Scientist: The binder covers a patch of strands, loops and a little helix on a Streptomyces DUF1918 domain-containing protein.

The target sequence is: MGGGAMKDGKPWVGDAVRDEVTGRKAIVTDVQHGSRYILRPHAGGGPTWVAEDPERLTVVPREQE

The starting antibody Fv, numbered sequentially along each chain, is: VH: QITLKESGPTLVKPTQTLTLTCSFSGFSLSNEDYDVGWIRQPPGKALEWLALISWKDTAAHTTSLKTRLTISKDTSKNQVVLTMTNMDPVDTATYYCARRKQAGDDEDDGLDIWGQGTTVTVSS VL: ELVLTQPPSVSAAPGQKVTISCSGSSSNIGSNSVSWYQQLPGTAPKLLIYDNNKRPSGIPDRFSGSKSGTSATLGITGLQTGDEADYYCGTWDISLDSTVFGGGTELTVL

Modelled complex:
């Protein structure tokens, strides 16, 4: 599985995203049932949260220009 | 100079639909930097967050009012519109729009610029 | 029922210091940055503290914030009569998928 590639415009596990609802940068750690995205804080630490709609997530470049 | 200003009716009858417009200047919702949200405050009561909309038209709404609220934007006019159906006297409040700055490296700037508010009374 | 709990009021004399607490849970303060808002009588709220302990430009350093576990604290030193206001904590709640505010604390400077 290739990190950062969006075959259908949806995030993949390992992608860096911005969750437009929380306004936070995150890493996708799991995708359940094709629609439940488990997110952890981009900077690490703290609890994970769930995005039920991939449309709220914007894939962002990982730590580079 | 960054400003936001709420506009709409100040008196609404029960069951009517309230439509409020937030007109802003000094920033844009055309890129990923900012969101706009709505907060209300009944007379003498605490702040209650209602909804937000992002630059990508992603919306979130407070769960208790989700079926009554719609939020949309017109980026070219620098406007965000809140619609709230089936108004009731308990919805009497001052309604604020406010800007949220998207977090960079997980820092949250909160609601950094607020409008002056518009008071809406719901009464027969 | 409010998700974040603040004392309804606090008071202290001019020149003294006061703290205002904000108590929440792991789904809000425990997982997200806290902001504080000052609401002077008859005005809109103003951002006072963001990201737990940072001050926007123009906010004097006698205002401070901190967070520990599921609680946050606003500190105000050198109290002035112009500080009489309502103070609100706010943060994101990941269970409610929304911003939540405390009930507000009325500060009286006596």
């Amino acid at each position: 599985m290739g990190g950062g590639a969006m075959k259908d415009g949806k995030p993949w596990v390992g992608d860096a995203v911005r969750d437009e609802v929380t306004g936070r940068k995150a890493i996708v750690t799991d995708v359940q049932h094709g629609s439940r995205y488990i997110l952890r804080p981009h900077a690490g630490g703290g609890p994970t949260w769930v995005a039920e709609d991939p449309e709220r997530l914007t894939v962002v470049p990982r730590e580079q220009e | 100079q960054i400003t936001l200003k709420e506009s709409g009716p100040t008196l609404v009858k029960p069951t009517q639909t309230l439509t409020l417009t937030c007109s802003f200047s000094g920033f844009s919702l055309s890129n990923e930097d900012y969101d706009v949200g709505w907060i209300r405050q009944p007379p003498g009561k605490a702040l209650e967050w209602l909804a937000l909309i992002s630059w990508k038209d992603t919306a979130a709404h407070t769960t208790s009012l989700k079926t009554r609220l719609t939020i949309s934007k017109d980026t070219s006019k620098n406007q965000v519109v809140l619609t709230m159906t089936n108004m009731d006297p308990v919805d009497t409040a001052t309604y604020y729009c406010a800007r949220r700055k998207q977090a960079g490296d997980d820092e949250d700037d909160g609601l950094d610029i607020w409008g002056q508010g518009t008071t809406v009374t719901v009464s027969s | 029922e409010l998700v974040l709990t603040q004392p309804p009021s606090v008071s202290a004399a001019p020149g003294q210091k006061v703290t205002i607490s904000c108590s929440g849970s792991s789904s809000n303060i425990g997982s997200n940055s806290v902001s504080w808002y000052q609401q002077l009588p008859g005005t809109a709220p103003k951002l006072l503290i963001y990201d737990n302990n940072k001050r926007p430009s123009g906010i004097p350093d006698r205002f401070s914030g901190s967070k520990s576990g599921t609680s946050a604290t606003l500190g105000i030193t050198g109290l002035q009569t112009g500080d009489e206001a309502d103070y609100y904590c706010g943060t994101w709640d990941i269970s409610l998928d929304s911003t939540v505010f405390g009930g507000g604390t009325e500060l009286t400077v006596l």

Colleague: These structures and binding effects are model predictions, so experiments might show something different.

Scientist: What does light S to A at position 31 do? The serine rests against target P47, and its backbone hydrogen-bonds to target R24.

Colleague: Predicted affinity increases, and the mutation is kept. Alanine makes the same contacts, so they don't explain the gain.

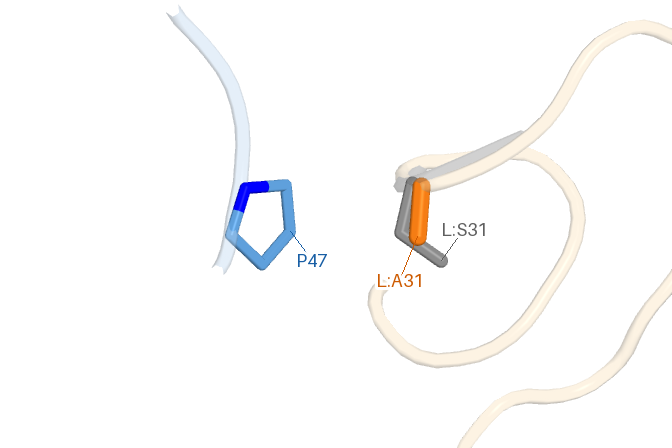
Light S to A at position 31 beside target P47, with the old side chain gray, the new orange and target residues blue. Throughout, dashed lines are the polar contacts of just the one model drawn; the text follows the consensus of the predictions, so the two can differ.

Scientist: What about heavy E to Q at position 32, Q to T at 102 and E to G at 107? The old residues respectively touch target R18, hydrogen-bond to target E20 and form a salt bridge with target R24.

Colleague: This ranks higher and becomes the best design so far. Heavy T102 hydrogen-bonds to target R18 through backbone and side chain and lies against target G23. The heavy Q32 backbone also bonds to that arginine, while heavy G107 only grazes target G23 and R24. The new bonds may outweigh the lost bridge, though no mutation is isolated.

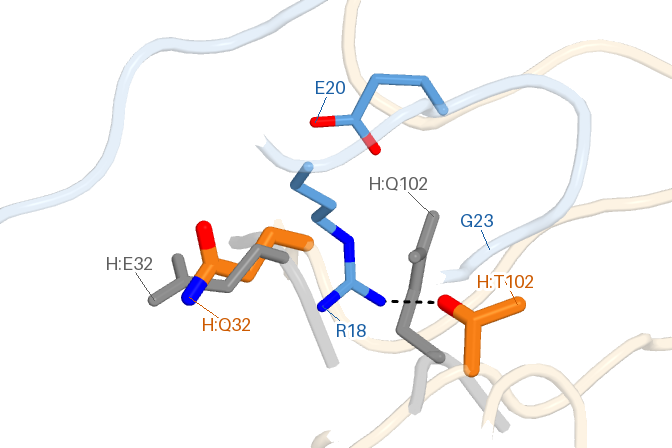
Heavy Q to T at position 102 and E to Q at 32, with target R18, E20 and G23.

Scientist: Take heavy S to N at position 54 and A to L at 59, with light D to Y at 97. The serine skims target E20, the alanine skims target V21, and the aspartate forms a salt bridge with target R56.

Colleague: It scores far below the best design so far and is dropped. No reliable pose emerges, but removing the bridge is a plausible cause.

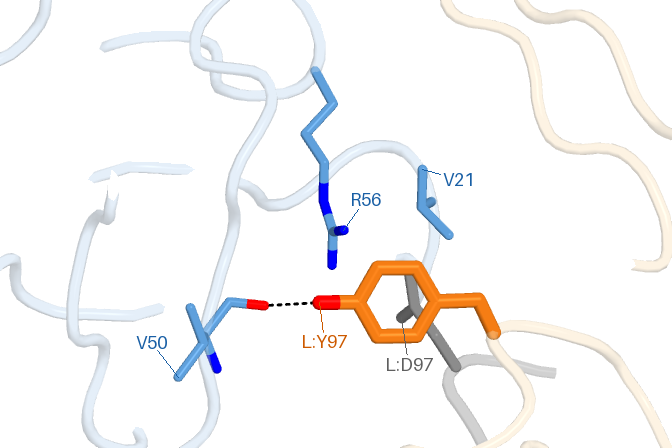
Light D to Y at position 97, with target V21, V50 and R56.

Scientist: And heavy Q to P at position 32, S to F at 54 and G to E at 107? That involves the backbone bond to target R18 and faint contacts with target E20, G23 and R24.

Colleague: These are predicted to weaken binding greatly, and none is kept. The placement is uncertain. Proline might distort its loop, or phenylalanine might crowd the interface.

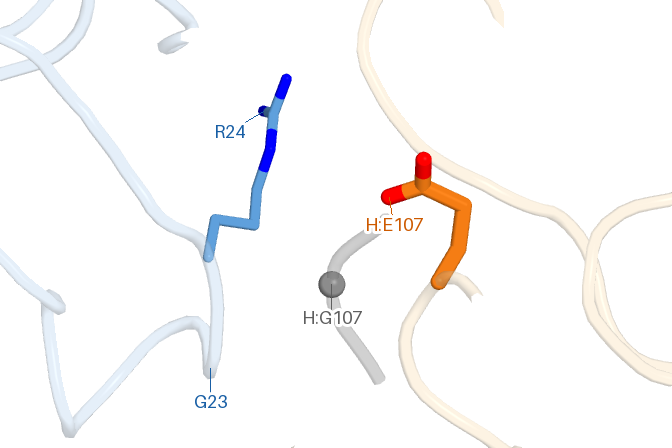
Heavy G to E at position 107, laid onto the earlier pose beside target G23 and R24.

Scientist: How about heavy R to N at position 100, with light A to S at 31 and I to V at 94? The arginine hydrogen-bonds to the backbone of target E20 and V21. The alanine contacts target R24 and P47, and the isoleucine target P47 and W49.

Colleague: The design ranks lower and is set aside. Heavy N100 merely brushes target V21, light S31 retains only target P47, and light V94 only target W49. Asparagine is probably too short for arginine's bonds, though the light mutations may also cost something.

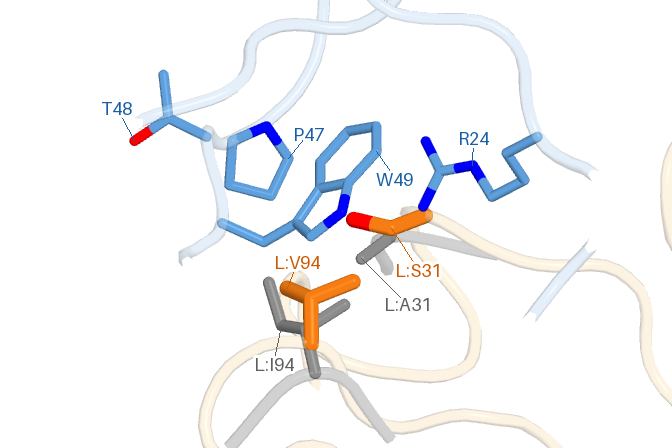
Light I to V at position 94 and A to S at 31, with target R24, P47 and W49.

Scientist: What of heavy D to L at position 109, which has no stable target contact?

Colleague: Predicted affinity is about unchanged, so aspartate stays. Leucine doesn't engage the target either.

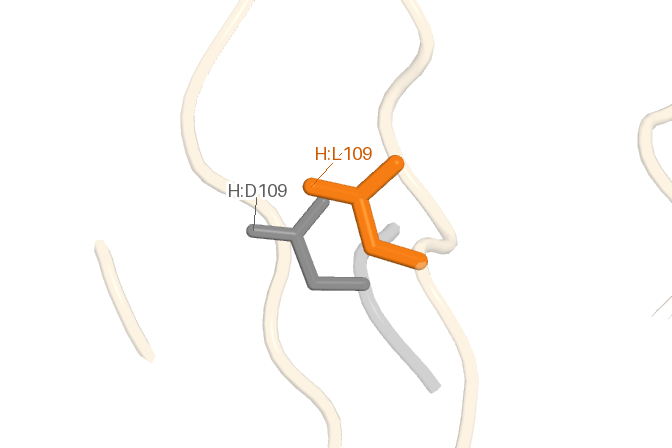
Heavy D to L at position 109, with no target residue nearby.

Scientist: Consider heavy R to V at position 100, G to E at 107 and D to S at 108. The arginine bonds to the target backbone, while the others skim target T22 through R24.

Colleague: Predicted affinity decreases sharply, and the set is discarded. There is no dependable pose, but valine cannot make arginine's side-chain hydrogen bonds, which may contribute.

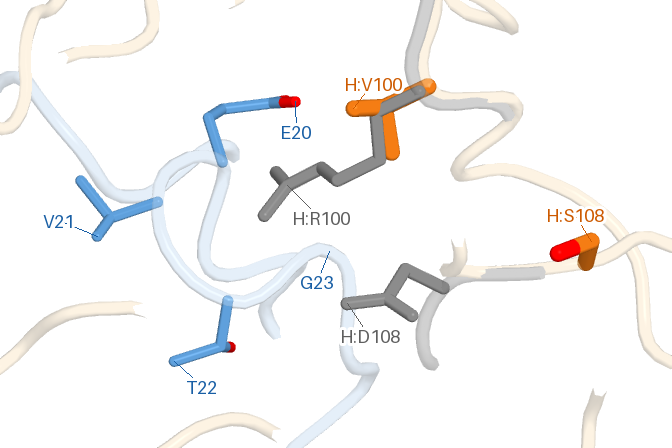
Heavy R to V at position 100 and D to S at 108, laid onto the earlier pose near target E20 through G23.

Scientist: And heavy A to S at position 59 and G to N at 104, with light G to I at 30? The old contacts are faint: target V21, target R18 and K25, and target P47, respectively.

Colleague: This scores above the best design so far and replaces it. Light I30 nestles against target P47, heavy S59 still grazes target V21, and heavy N104 has no lasting contact. Elsewhere, heavy S54 settles against target E20, and heavy D105 gains a backbone hydrogen bond with target K25. Hydrophobic packing on the proline may help, but the mutations' effects can't be separated.

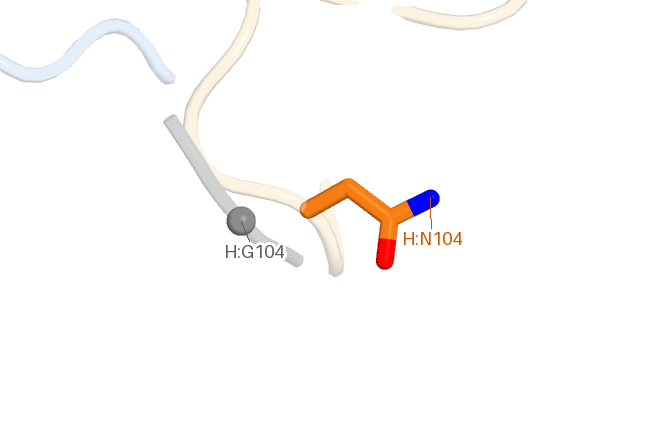
Heavy G to N at position 104, with no target residue in range.

Scientist: What about light S to G at position 98, where serine has no consistent target partner?

Colleague: It ranks about level and isn't adopted. Glycine finds no partner either.

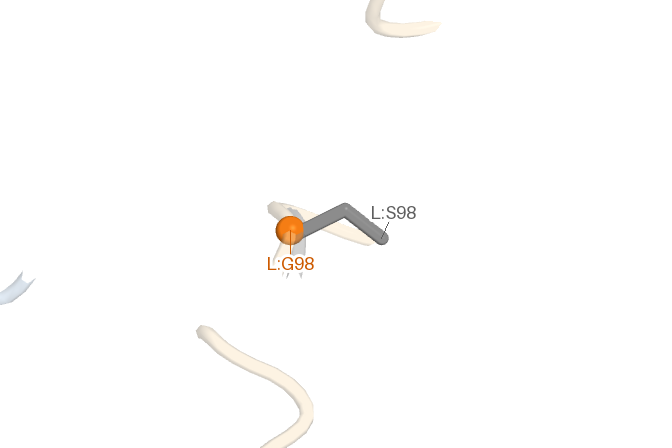
Light S to G at position 98, with no target residue nearby.

Scientist: Take heavy R to S at position 100 and D to R at 105, with light S to V at 26. Heavy R100 holds the target backbone, heavy D105 bridges to target R18 and contacts target K25, and light S26 brushes target P47.

Colleague: The combination is predicted to diminish binding greatly and is dropped. Heavy S100 loses contact, and heavy R105 only skims target T22 and G23. Light V26 takes over target P47 from light I30. The lost bonds and a positive charge near target R18 and K25 are likely culprits.

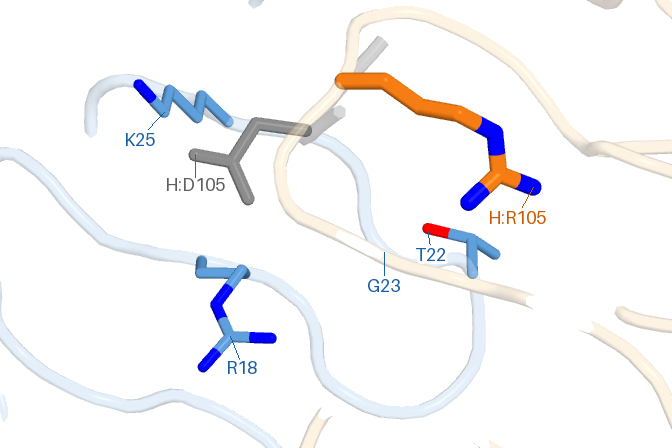
Heavy D to R at position 105, with target R18, T22, G23 and K25.

Scientist: And heavy D to Y at position 108? The aspartate just reaches target T22.

Colleague: That ranks lower, so aspartate remains. Tyrosine makes no stable contact, and so small a change in contacts doesn't explain the drop.

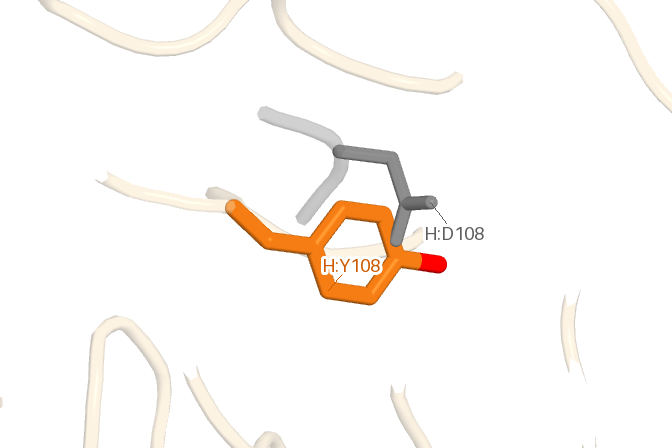
Heavy D to Y at position 108, with no target residue in range.

Scientist: What does heavy T to V at position 58 do? The threonine leans on target R56.

Colleague: It scores about the same and isn't kept. Valine touches target R56 and E20, while heavy W55 stops packing against the latter. The similar shape seems sufficient without the hydroxyl.

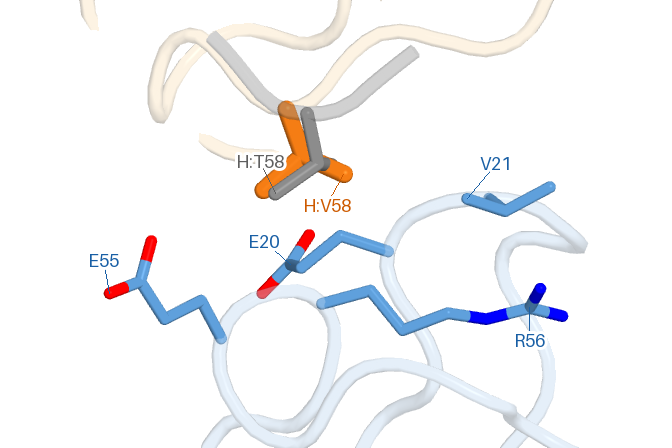
Heavy T to V at position 58, with target E20, V21, E55 and R56.

Scientist: What about heavy D to L at position 109 in this newer background? The aspartate still lacks a steady target contact.

Colleague: Predicted affinity again hardly moves, and aspartate stays. Leucine remains unengaged, though heavy D105 loses its backbone bond to target K25.

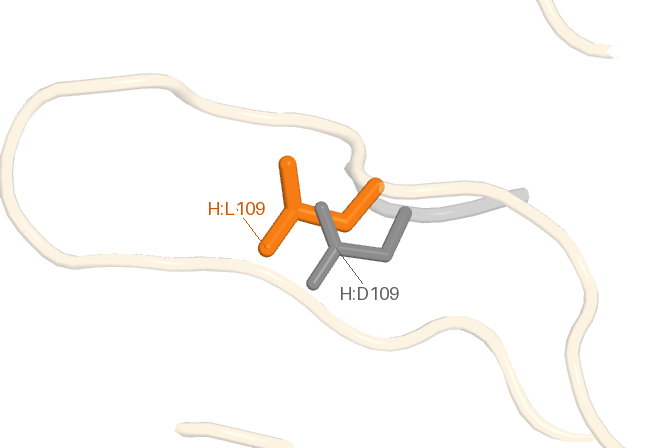
Heavy D to L at position 109, with no target residue close enough to draw.

Scientist: Consider heavy K to P at position 56, T to W at 58 and T to Q at 102. The lysine contacts target E20 and hydrogen-bonds to target T58. The first threonine touches target R56, the second target R18 and G23.

Colleague: It ranks far lower and is discarded. The binder sits differently: heavy W58 lies against target G45 through P47, heavy P56 loses contact, and heavy Q102 grazes target P47. Proline's rigidity and tryptophan's bulk may not fit the earlier arrangement.

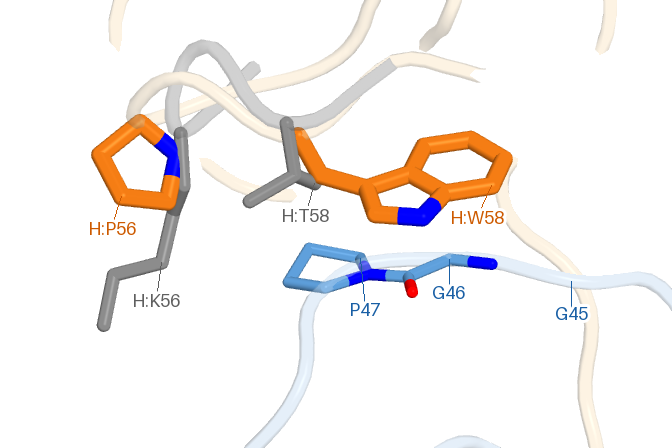
Heavy T to W at position 58 and K to P at 56 near target G45, G46 and P47, with the old binder laid onto the new pose.

Scientist: And light D to S at position 97, the salt-bridge partner of target R56?

Colleague: Predicted affinity decreases steeply, so aspartate is retained. Serine makes no lasting contact, and some contacts with target E20, K25 and P47 also disappear. This single mutation suggests that the bridge helps position the whole binder.

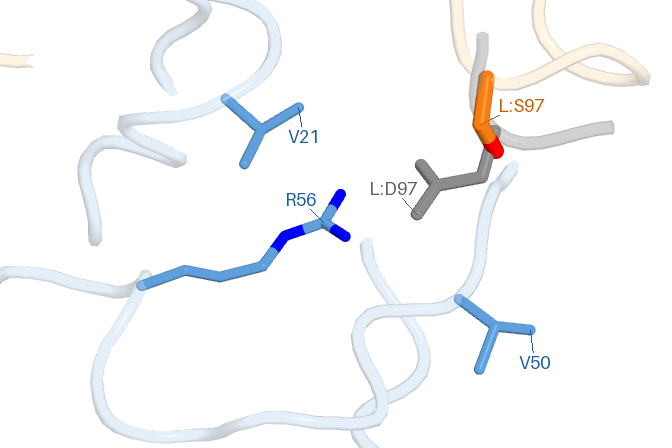
Light D to S at position 97, with target V21, V50 and R56.

Scientist: How about heavy D to W at position 105 and G to E at 107, with light D to T at 97? The aspartates bridge to target R18 and R56, respectively, and the glycine now shares a backbone hydrogen bond with target G23.

Colleague: It scores far below the best design so far and is dropped. No trustworthy pose emerges, though losing both acidic partners probably hurts.

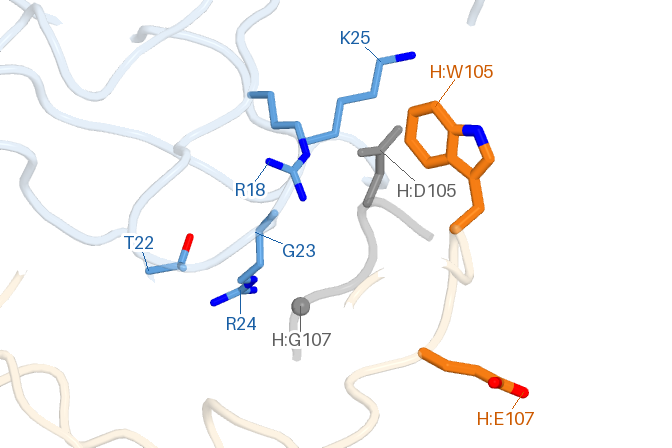
Heavy D to W at position 105 and G to E at 107, laid onto the earlier pose near target R18 and T22 through K25.

Scientist: Which design is best overall?

Colleague: The one carrying heavy Q32, S59, T102, N104 and G107, with light I30 and A31. It ranks far higher than the start, and its predicted interface is moderately confident.

Its sequence is: VH: QITLKESGPTLVKPTQTLTLTCSFSGFSLSNQDYDVGWIRQPPGKALEWLALISWKDTSAHTTSLKTRLTISKDTSKNQVVLTMTNMDPVDTATYYCARRKTANDDGDDGLDIWGQGTTVTVSS VL: ELVLTQPPSVSAAPGQKVTISCSGSSSNIIANSVSWYQQLPGTAPKLLIYDNNKRPSGIPDRFSGSKSGTSATLGITGLQTGDEADYYCGTWDISLDSTVFGGGTELTVL

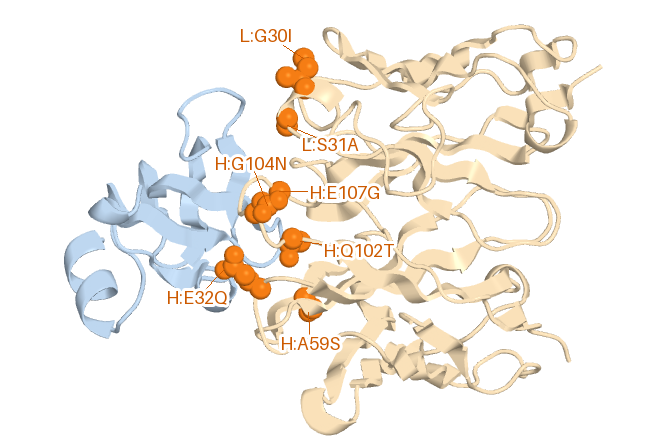
The final complex, target pale blue and binder pale orange, with side chains that differ from the start as orange spheres.

Scientist: So what does this target want from a binder?

Colleague: The predictions favor aspartates facing two target arginines: most clearly light D97 at target R56, and probably heavy D105 at target R18. Grouped mutations suggest keeping long heavy R100 to bond with the backbone of target E20 and V21, small polar heavy T102 at target R18, and heavy G107 beside target G23. Hydrophobic light I30, W92 and I94 cover target P47, V21 and W49, respectively, while heavy position 58 accepts threonine or valine.

The predictions argue against removing those salt bridges, shortening heavy R100 or putting tyrosine at heavy 108. Less certainly, they disfavor bulk at heavy 54 and 58 and proline at heavy 32 and 56.